Side-chain swaps in an antibody Fv against a tetratricopeptide repeat protein

The target is a tetratricopeptide repeat protein from Demerecviridae, or possibly one domain of it: MKASNLVALANIIETNASDYAVISITDNAIDGLTVVLERVDSGHVLTVQGDTLSELEQAIINGVQPF

The starting Fv has heavy (H:) and light (L:) chains, each numbered sequentially, while target residues take no prefix: VH: QVQLVQSGAEVKKPGSSVKVSCKASGGSLYLYEVGWVRQAPGQGLEWVGSVISVVGRTNYARKFQGRVTITADKSSNIAYMELTSLRFEDTAVYYCARDPLVTEGGYTAINNGYFGVWGQGTTVTVSS VL: QSALTQPPSASGSPGQSVTISCTGTYNDIGRYNFVSWYQQHAGKVPKLMIFEVSKRPSGVPDRFSGSKSGNTASLTVSGLQAEDEADYYCSSIYYTNYRVVFGGGTKLTVL

Backbone model:
Amino acid sequence: MKASNLVALANIIETNASDYAVISITDNAIDGLTVVLERVDSGHVLTVQGDTLSELEQAIINGVQPF
Amino acid sequence: QVQLVQSGAEVKKPGSSVKVSCKASGGSLYLYEVGWVRQAPGQGLEWVGSVISVVGRTNYARKFQGRVTITADKSSNIAYMELTSLRFEDTAVYYCARDPLVTEGGYTAINNGYFGVWGQGTTVTVSS
Amino acid sequence: QSALTQPPSASGSPGQSVTISCTGTYNDIGRYNFVSWYQQHAGKVPKLMIFEVSKRPSGVPDRFSGSKSGNTASLTVSGLQAEDEADYYCSSIYYTNYRVVFGGGTKLTVL
């Protein structure tokens, strides 16, 4: 993964999932871009996968717990 | 499309152990919660425990603590539930289950007790 | 941790609406949005109908809806059809220890 993509992903996570800790970010040919997030206060665990940063962004937005 | 196929029915004596397998195809078990839910004859659903391998979390219902072990093998894509010191009241159908949530613009799994894909169930009968 | 409380049975006539309640505590229903609902026809595996209180998985008709108020979640089945006759289970997570809990189940009869 290019460093610019990692910076963009970090900004996506901070913007949309600031209450979540990043457990892992992996990029491989089998699973593509995979992000595992955990909201420590509730224990909500979110695994998102996508082929693009835009797909990951939308998956994060749709997956995070509201309020 | 994720499919979960479980090992066959078991008849066991009290005090023995059973190990039920759950093989996934069409999707990873490692990245998602794999739960085990049982149903005794004529009874409701009861959560036994879960594993979320990617976050290193294994969790068991209090009544099974000390008698159950739930694992998942990343390379084979098989999850296991082993229940020891079997009792007559452990007679039930045991299901494995996983959450394959798909969202717009990507794939999202909510690894907290949401079971969207179920195995066919494994009947475990404990009798003398 | 105790099972969530559901009525043991519910009934309605075709075309009507039926609501099934699921009562727990602040720690399993009230604090966070972990409630899910499962439908189980006799002899079949359970099917996820609602997750995160009110969201429907793909393929679940919109006549199934979920909500919560305080420590009570509700599943509403509108436009009741014969095929809706099944057992319904609510489920949530006891957030302090991440343990999953089910309700005792509700047998829905279509009259």

All structures here are modeled, and the effects on binding are estimates that no experiment has tested.

1. Against the target, the candidate with H:Tyr114 to Asn and L:Arg31 to Gln is predicted to perform far worse than the parent sequence, here the starting design. H:Tyr114 has no stable target contact, and L:Arg31 sits near the target's Arg39. Removing a like charge might seem helpful, but the candidate cannot be placed reliably on the target, so contacts cannot explain the loss. Neither swap is kept.

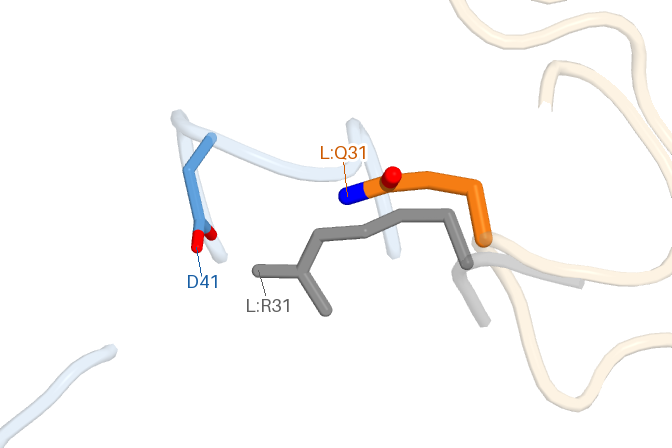
L:Arg31 to Gln near target Asp41, with the candidate overlaid on the parent's pose, the old side chain gray, the new one orange and the target blue. These views use one predicted model apiece and draw its polar contacts as dashes; the text counts only contacts that most of the models share.

2. Carrying H:Ala109 to Val and L:Asn97 to Asp, the binder forms a stronger predicted interaction than the parent sequence. The alanine's backbone hydrogen-bonds to that of target Thr47, whereas the larger valine rests against Ala59. H:Tyr107 gains contacts with Ala59 and Asn62, and H:Thr108 pairs with the Gln49 backbone. L:Asp97 only grazes Ser42, where the asparagine had no lasting contact. A better-seated CDR-H3 loop is a plausible cause, though neither swap is tested alone. Both carry forward.

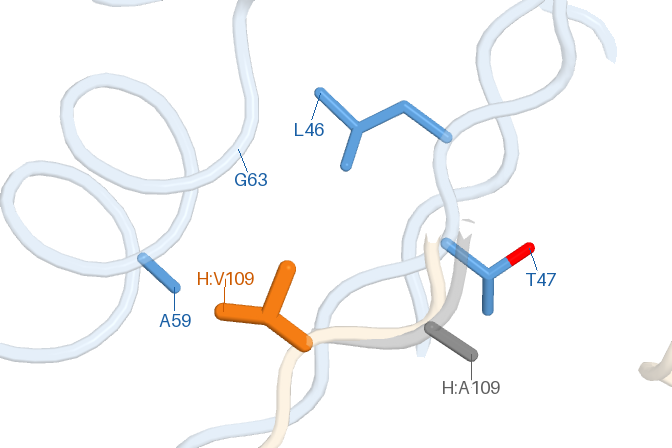
H:Ala109 to Val among target Leu46, Thr47, Ala59 and Gly63.

3. The complex bearing H:Leu101 to Pro, L:Phe34 to Tyr and L:Tyr95 to Ser is predicted to be tighter than with the parent sequence. L:Tyr34 preserves the ring's packing against target His44 and Gln65 and adds a hydrogen bond to His44. L:Ser95 gives up the tyrosine's hold on Asp41 and just brushes Ser42. Neither residue at H:101 makes steady contact. The added hydroxyl or a proline-stiffened loop may help, and all three swaps join the parent sequence.

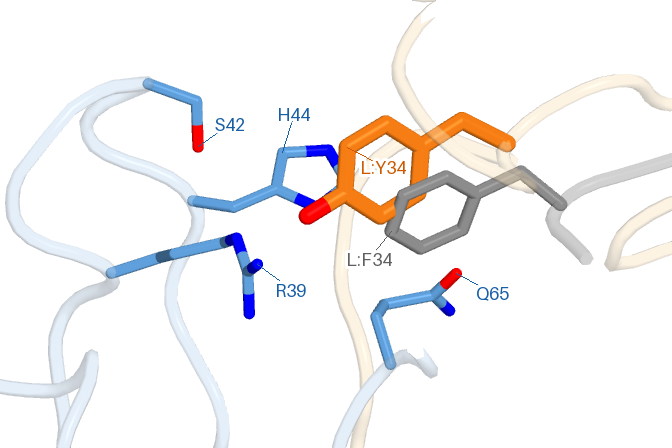
L:Phe34 to Tyr beside target Arg39, Ser42, His44 and Gln65.

4. The candidate with H:Ile52 to Val, H:Val55 to Ile and L:Asn33 to Arg is expected to perform far worse than the parent sequence. Shortening H:52 loses its contact with target Val45, while H:Ile55 still meets Ile23 and Val45. L:Arg33 lies against Gln65, Pro66 and Phe67, a stretch the asparagine hardly reaches. Lost hydrophobic packing or a poorly accommodated arginine could be responsible. The parent stands.

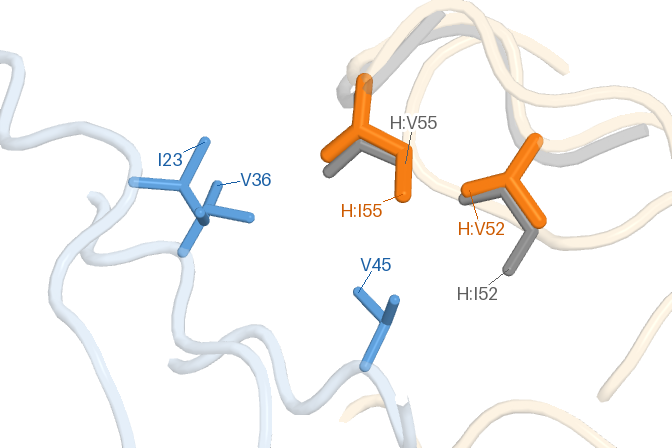
H:Val55 to Ile and H:Ile52 to Val with target Ile23, Val36 and Val45.

5. With H:Val54 to Phe and L:Tyr98 to Thr, the binder's modeled interaction is weaker than that of the parent sequence. The phenylalanine reaches target Thr34 as well as Val36, but neighboring H:Val55 trades Val45 for Val36. The short L:Thr98 loses the tyrosine's contact with Ser42. A bigger ring may gain surface while disturbing its neighbor, although either swap could cause the decline. Both are dropped.

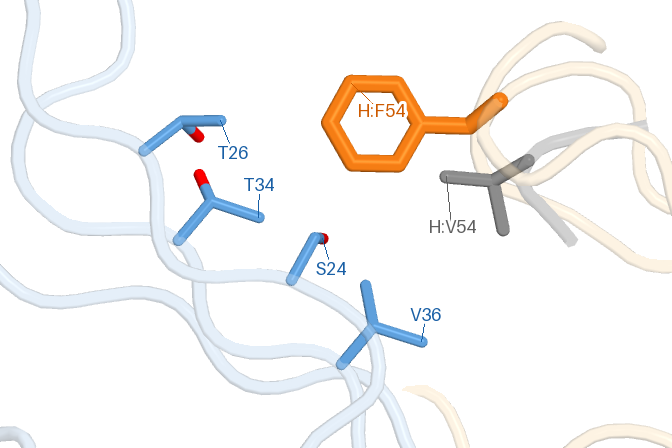
H:Val54 to Phe near target Ser24, Thr26, Thr34 and Val36.

6. The complex bearing H:Ile110 to Ser, H:Asn111 to Val and L:Arg31 to Ser is computed to be much looser than with the parent sequence. H:Ser110 retains the backbone pairing with target Thr47 but loses the isoleucine's packing there. Valine's nonpolar side chain cannot replace the hydrogen bond from H:Asn111 to the Gly63 backbone, and L:Ser31 loses a faint contact with Phe67. These losses may add up, and the swaps are discarded.

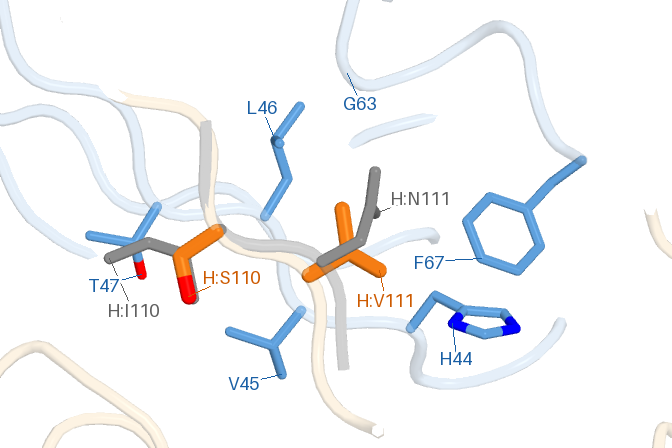
H:Asn111 to Val and H:Ile110 to Ser with target His44 through Thr47, Gly63 and Phe67.

7. Against the target, the candidate with H:Leu31 to Ile and H:Val109 to Phe is predicted to fare far worse than the parent sequence. H:31 touches target Thr47 either way. H:Phe109 lies against Asn62 and Gly63 instead of Ala59, suggesting that the ring is too large for the valine's niche, though altered branching at H:31 may also matter. Neither swap stays.

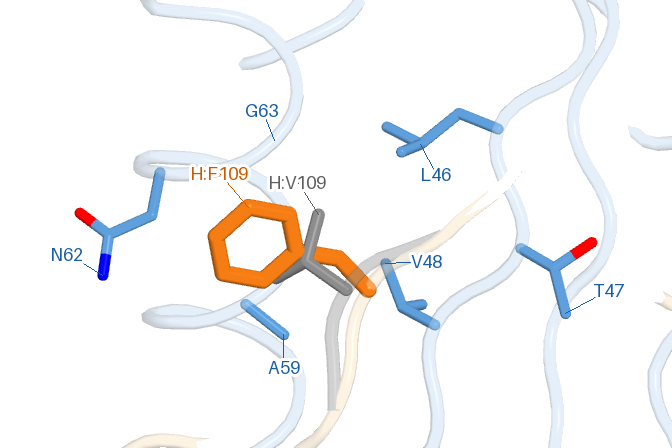
H:Val109 to Phe among target Leu46, Val48, Ala59, Asn62 and Gly63.

8. Carrying H:Val55 to Leu, H:Gly106 to Asp and L:Ser95 to Arg, the binder is expected to interact far more weakly than the parent sequence. In the parent, H:Val55 sits against target Ile23 and Val45, H:Gly106 skims Gly50 and Glu55, and L:Ser95 skims Ser42. Each swap adds bulk, and aspartate could repel Glu55, but without a dependable model of this complex those reasons are guesses. The parent is retained.

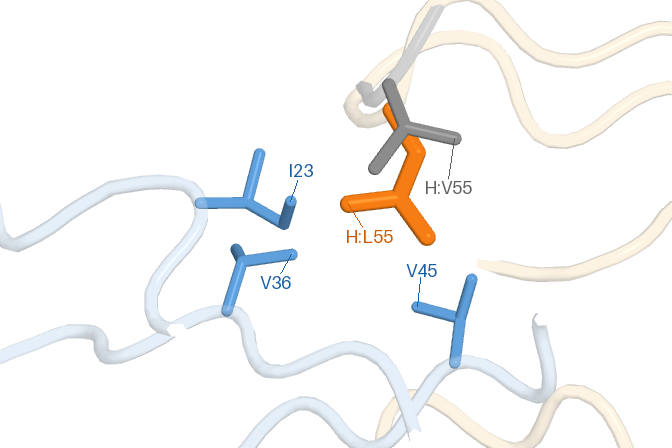
H:Val55 to Leu, overlaid on the parent's pose, with target Ile23, Val36 and Val45.

9. The complex bearing H:Asn112 to Ser and L:Tyr98 to Lys is predicted to be about as tight as with the parent sequence. Serine keeps the hydrogen bond to the target's Val45 backbone and adds backbone pairing and packing there. Lysine exchanges the Ser42 contact for Gly43 and a salt bridge with Glu38. The cost of stripping water from charged groups may offset these gains. Neither swap is adopted.

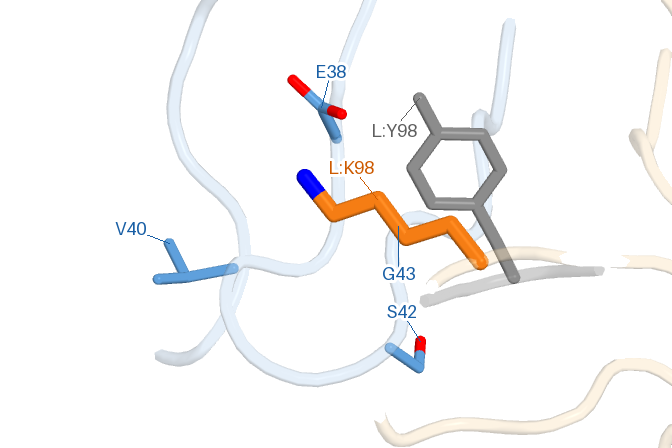
L:Tyr98 to Lys near target Glu38, Val40, Ser42 and Gly43.

10. The candidate with H:Val55 to Asn and H:Gly113 to Ala is modeled to perform on par with the parent sequence. Valine's packing against target Ile23 and Val45 gives way to glancing contacts with these and Glu38. H:113 has no steady contact either way, while H:Asn111 gains a backbone hydrogen bond to His44. H:55 seems to tolerate a polar residue of similar size in this pairing, but the parent stays unchanged.

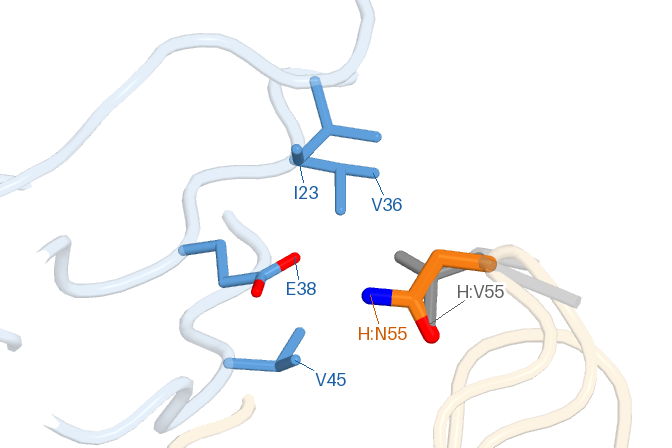
H:Val55 to Asn beside target Ile23, Val36, Glu38 and Val45.

11. With H:Leu29 to Phe and H:Thr103 to Lys, the binder forms a stronger computed interaction than the parent sequence. Neither position consistently touches the target before or after, so contacts do not explain the gain. The phenylalanine might support CDR-H1, or the lysine might favor the acidic target from a distance. Both swaps enter the parent sequence.

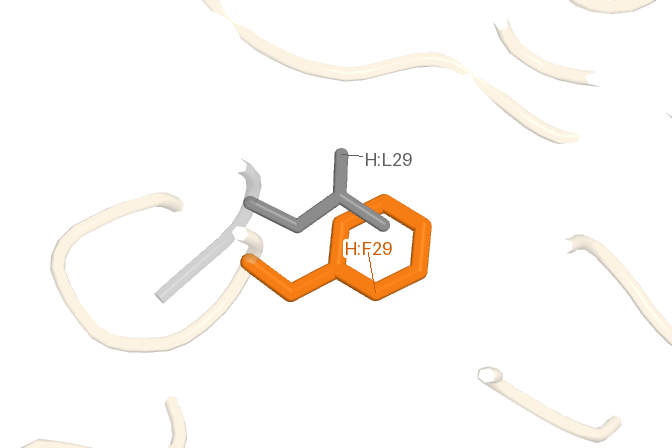
H:Leu29 to Phe, with no target residue near enough to draw.

12. The complex bearing H:Leu31 to Trp and L:Asn33 to Arg is expected to be far looser than with the parent sequence. Leucine spans target Thr34 and Thr47, whereas tryptophan leaves Thr47 and covers Asp31, Thr34 and Val36. L:33 loses its backbone hydrogen bond to Gln65. The bonds from H:Asn111 to Gly63 and L:Tyr32 to Arg39 also disappear, suggesting that added bulk unsettles the wider interface. Both swaps are dropped.

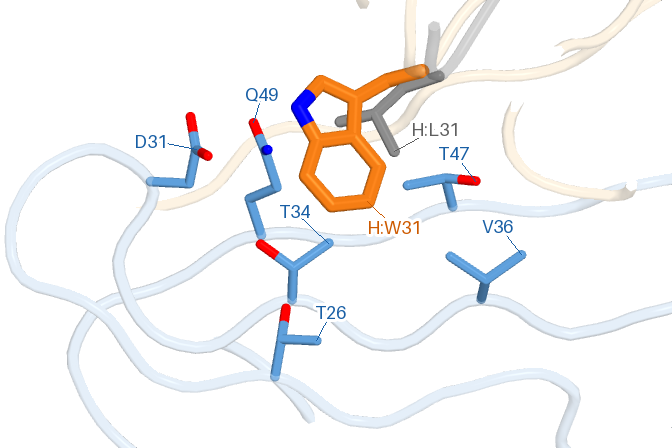
H:Leu31 to Trp among target Asp31, Thr34, Val36 and Thr47.

13. Against the target, the candidate with H:Ile110 to Leu and L:Arg31 to Asn is predicted to perform much worse than the parent sequence. Leucine keeps both kinds of contact with target Thr47. L:Asn31 removes the like charge near Arg39 but forfeits a hydrogen bond to the Phe67 backbone. H:Asn111 switches from Gly63 to Thr47, and H:Asn112 and L:Tyr32 lose their bonds to Val45 and Arg39, respectively. This disruption may outweigh any charge relief, and the parent stands.

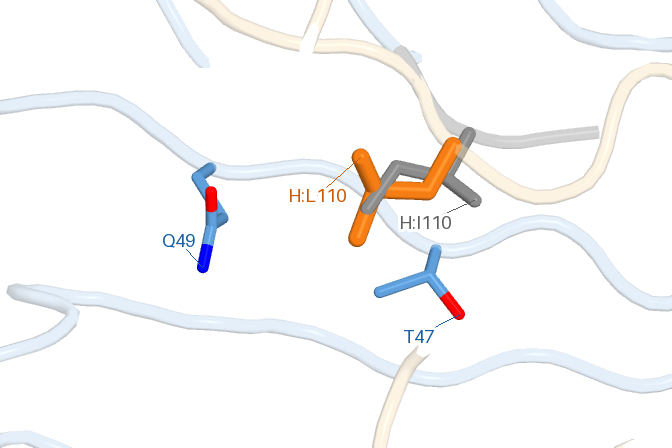
H:Ile110 to Leu beside target Thr47 and Gln49.

14. Carrying H:Leu31 to Lys and H:Ile110 to Arg, the binder has a far weaker predicted interaction than the parent sequence. Lysine forms a salt bridge with target Asp31 but abandons Thr47. Arginine keeps the isoleucine's Thr47 contacts and adds a hydrogen bond to Gln49, while H:Asn111 again loses Gly63. The new polar contacts appear to be poor substitutes for hydrophobic side chains around Thr47. Neither swap is kept.

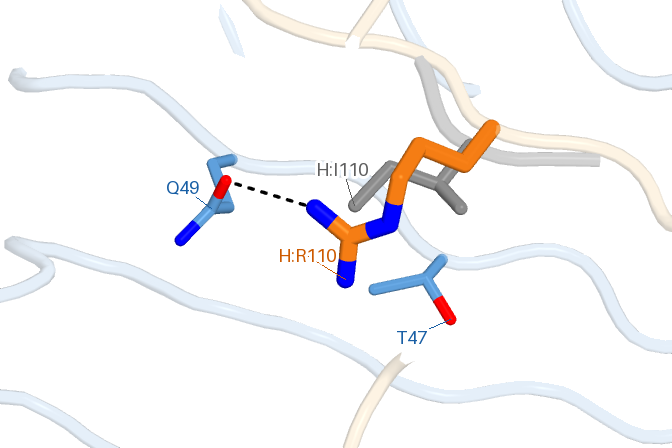
H:Ile110 to Arg beside target Thr47 and Gln49.

15. The complex bearing H:Leu31 to Thr, L:Tyr32 to Ser and L:Tyr34 to Thr is modeled as much looser than with the parent sequence. Together the tyrosines hydrogen-bond to target Arg39, Asp41 and His44 and lean on Gln65. Their small replacements meet Pro66 and Phe67 instead, H:Thr31 packs against Val36, and the binder shifts on the target. Losing both rings plausibly removes a light-chain anchor, though H:31 may contribute. The swaps are discarded.

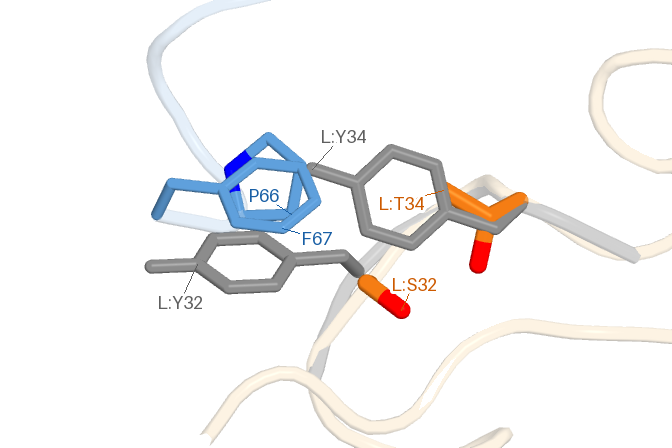
L:Tyr32 to Ser and L:Tyr34 to Thr near target Pro66 and Phe67, with the parent overlaid on the new pose.

16. The candidate with H:Arg57 to Gln and L:Tyr98 to Phe is expected to perform worse than the parent sequence. Glutamine reduces the salt bridge with target Glu38 to a hydrogen bond and loses the arginine's contacts with Gly43. L:Phe98 lies against Ser42 and Gly43 but lacks the backbone pairing with Ser42. Both losses fall around one target turn, and either may explain the decline. The parent is retained.

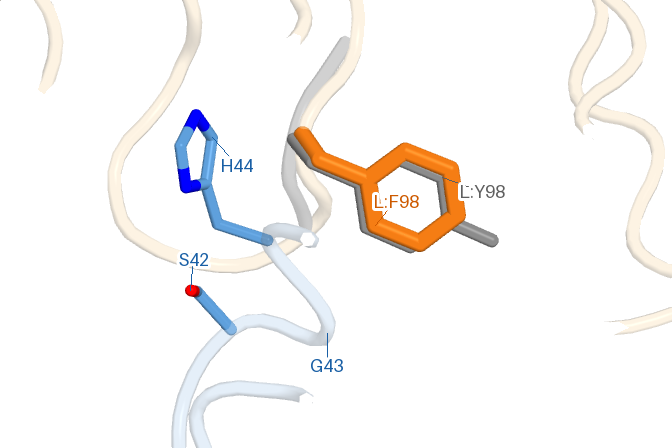
L:Tyr98 to Phe near target Ser42, Gly43 and His44.

The best design is candidate 11, which accumulates the swaps of candidates 2, 3 and 11 and is predicted to bind far better than the start, with a confidently modeled interface: VH: QVQLVQSGAEVKKPGSSVKVSCKASGGSFYLYEVGWVRQAPGQGLEWVGSVISVVGRTNYARKFQGRVTITADKSSNIAYMELTSLRFEDTAVYYCARDPPVKEGGYTVINNGYFGVWGQGTTVTVSS VL: QSALTQPPSASGSPGQSVTISCTGTYNDIGRYNYVSWYQQHAGKVPKLMIFEVSKRPSGVPDRFSGSKSGNTASLTVSGLQAEDEADYYCSSIYSTDYRVVFGGGTKLTVL

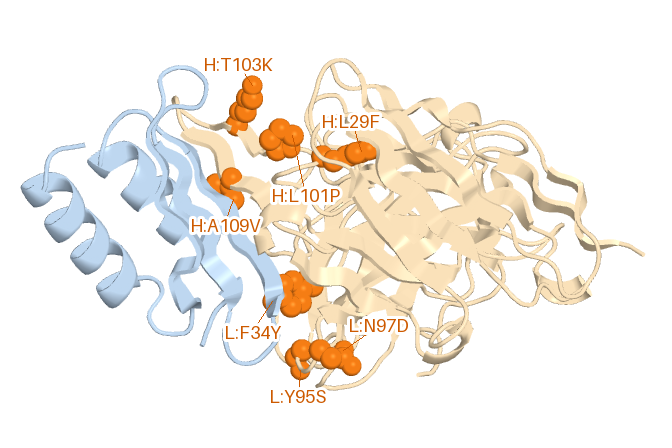
The final complex, with the target pale blue, the binder pale orange and side chains that differ from the start as orange spheres.

The predictions favor a CDR-H3 that pairs its backbone with target Thr47 and Gln49, through H:Ile110 and H:Thr108, while H:Tyr107 and a compact hydrophobic H:109 cover the helix at Ala59. Small polar side chains at H:111 and H:112 supply hydrogen bonds to the backbones of Gly63 and Val45. Modest aliphatic residues at H:31, H:52 and H:54 suit the strand surface of Thr34, Val36, Val45 and Thr47, with some latitude at H:55, and H:Arg57 complements Glu38. On the light chain, the favored design has tyrosines at L:32 and L:34 to engage Arg39, Asp41, His44 and Gln65, and L:Tyr98 at the Ser42 turn.

Because every swap comes with others, advice on single positions is an inference. With that caution, the predictions argue against large rings at H:31, H:54 and H:109, charged replacements around Thr47, arginine at L:33, and shrinking L:Tyr32 and L:Tyr34. They also favor keeping H:Leu31, H:Ile110 and, despite its like-charged neighbor, L:Arg31, since every candidate that replaces one of them is predicted to bind far worse.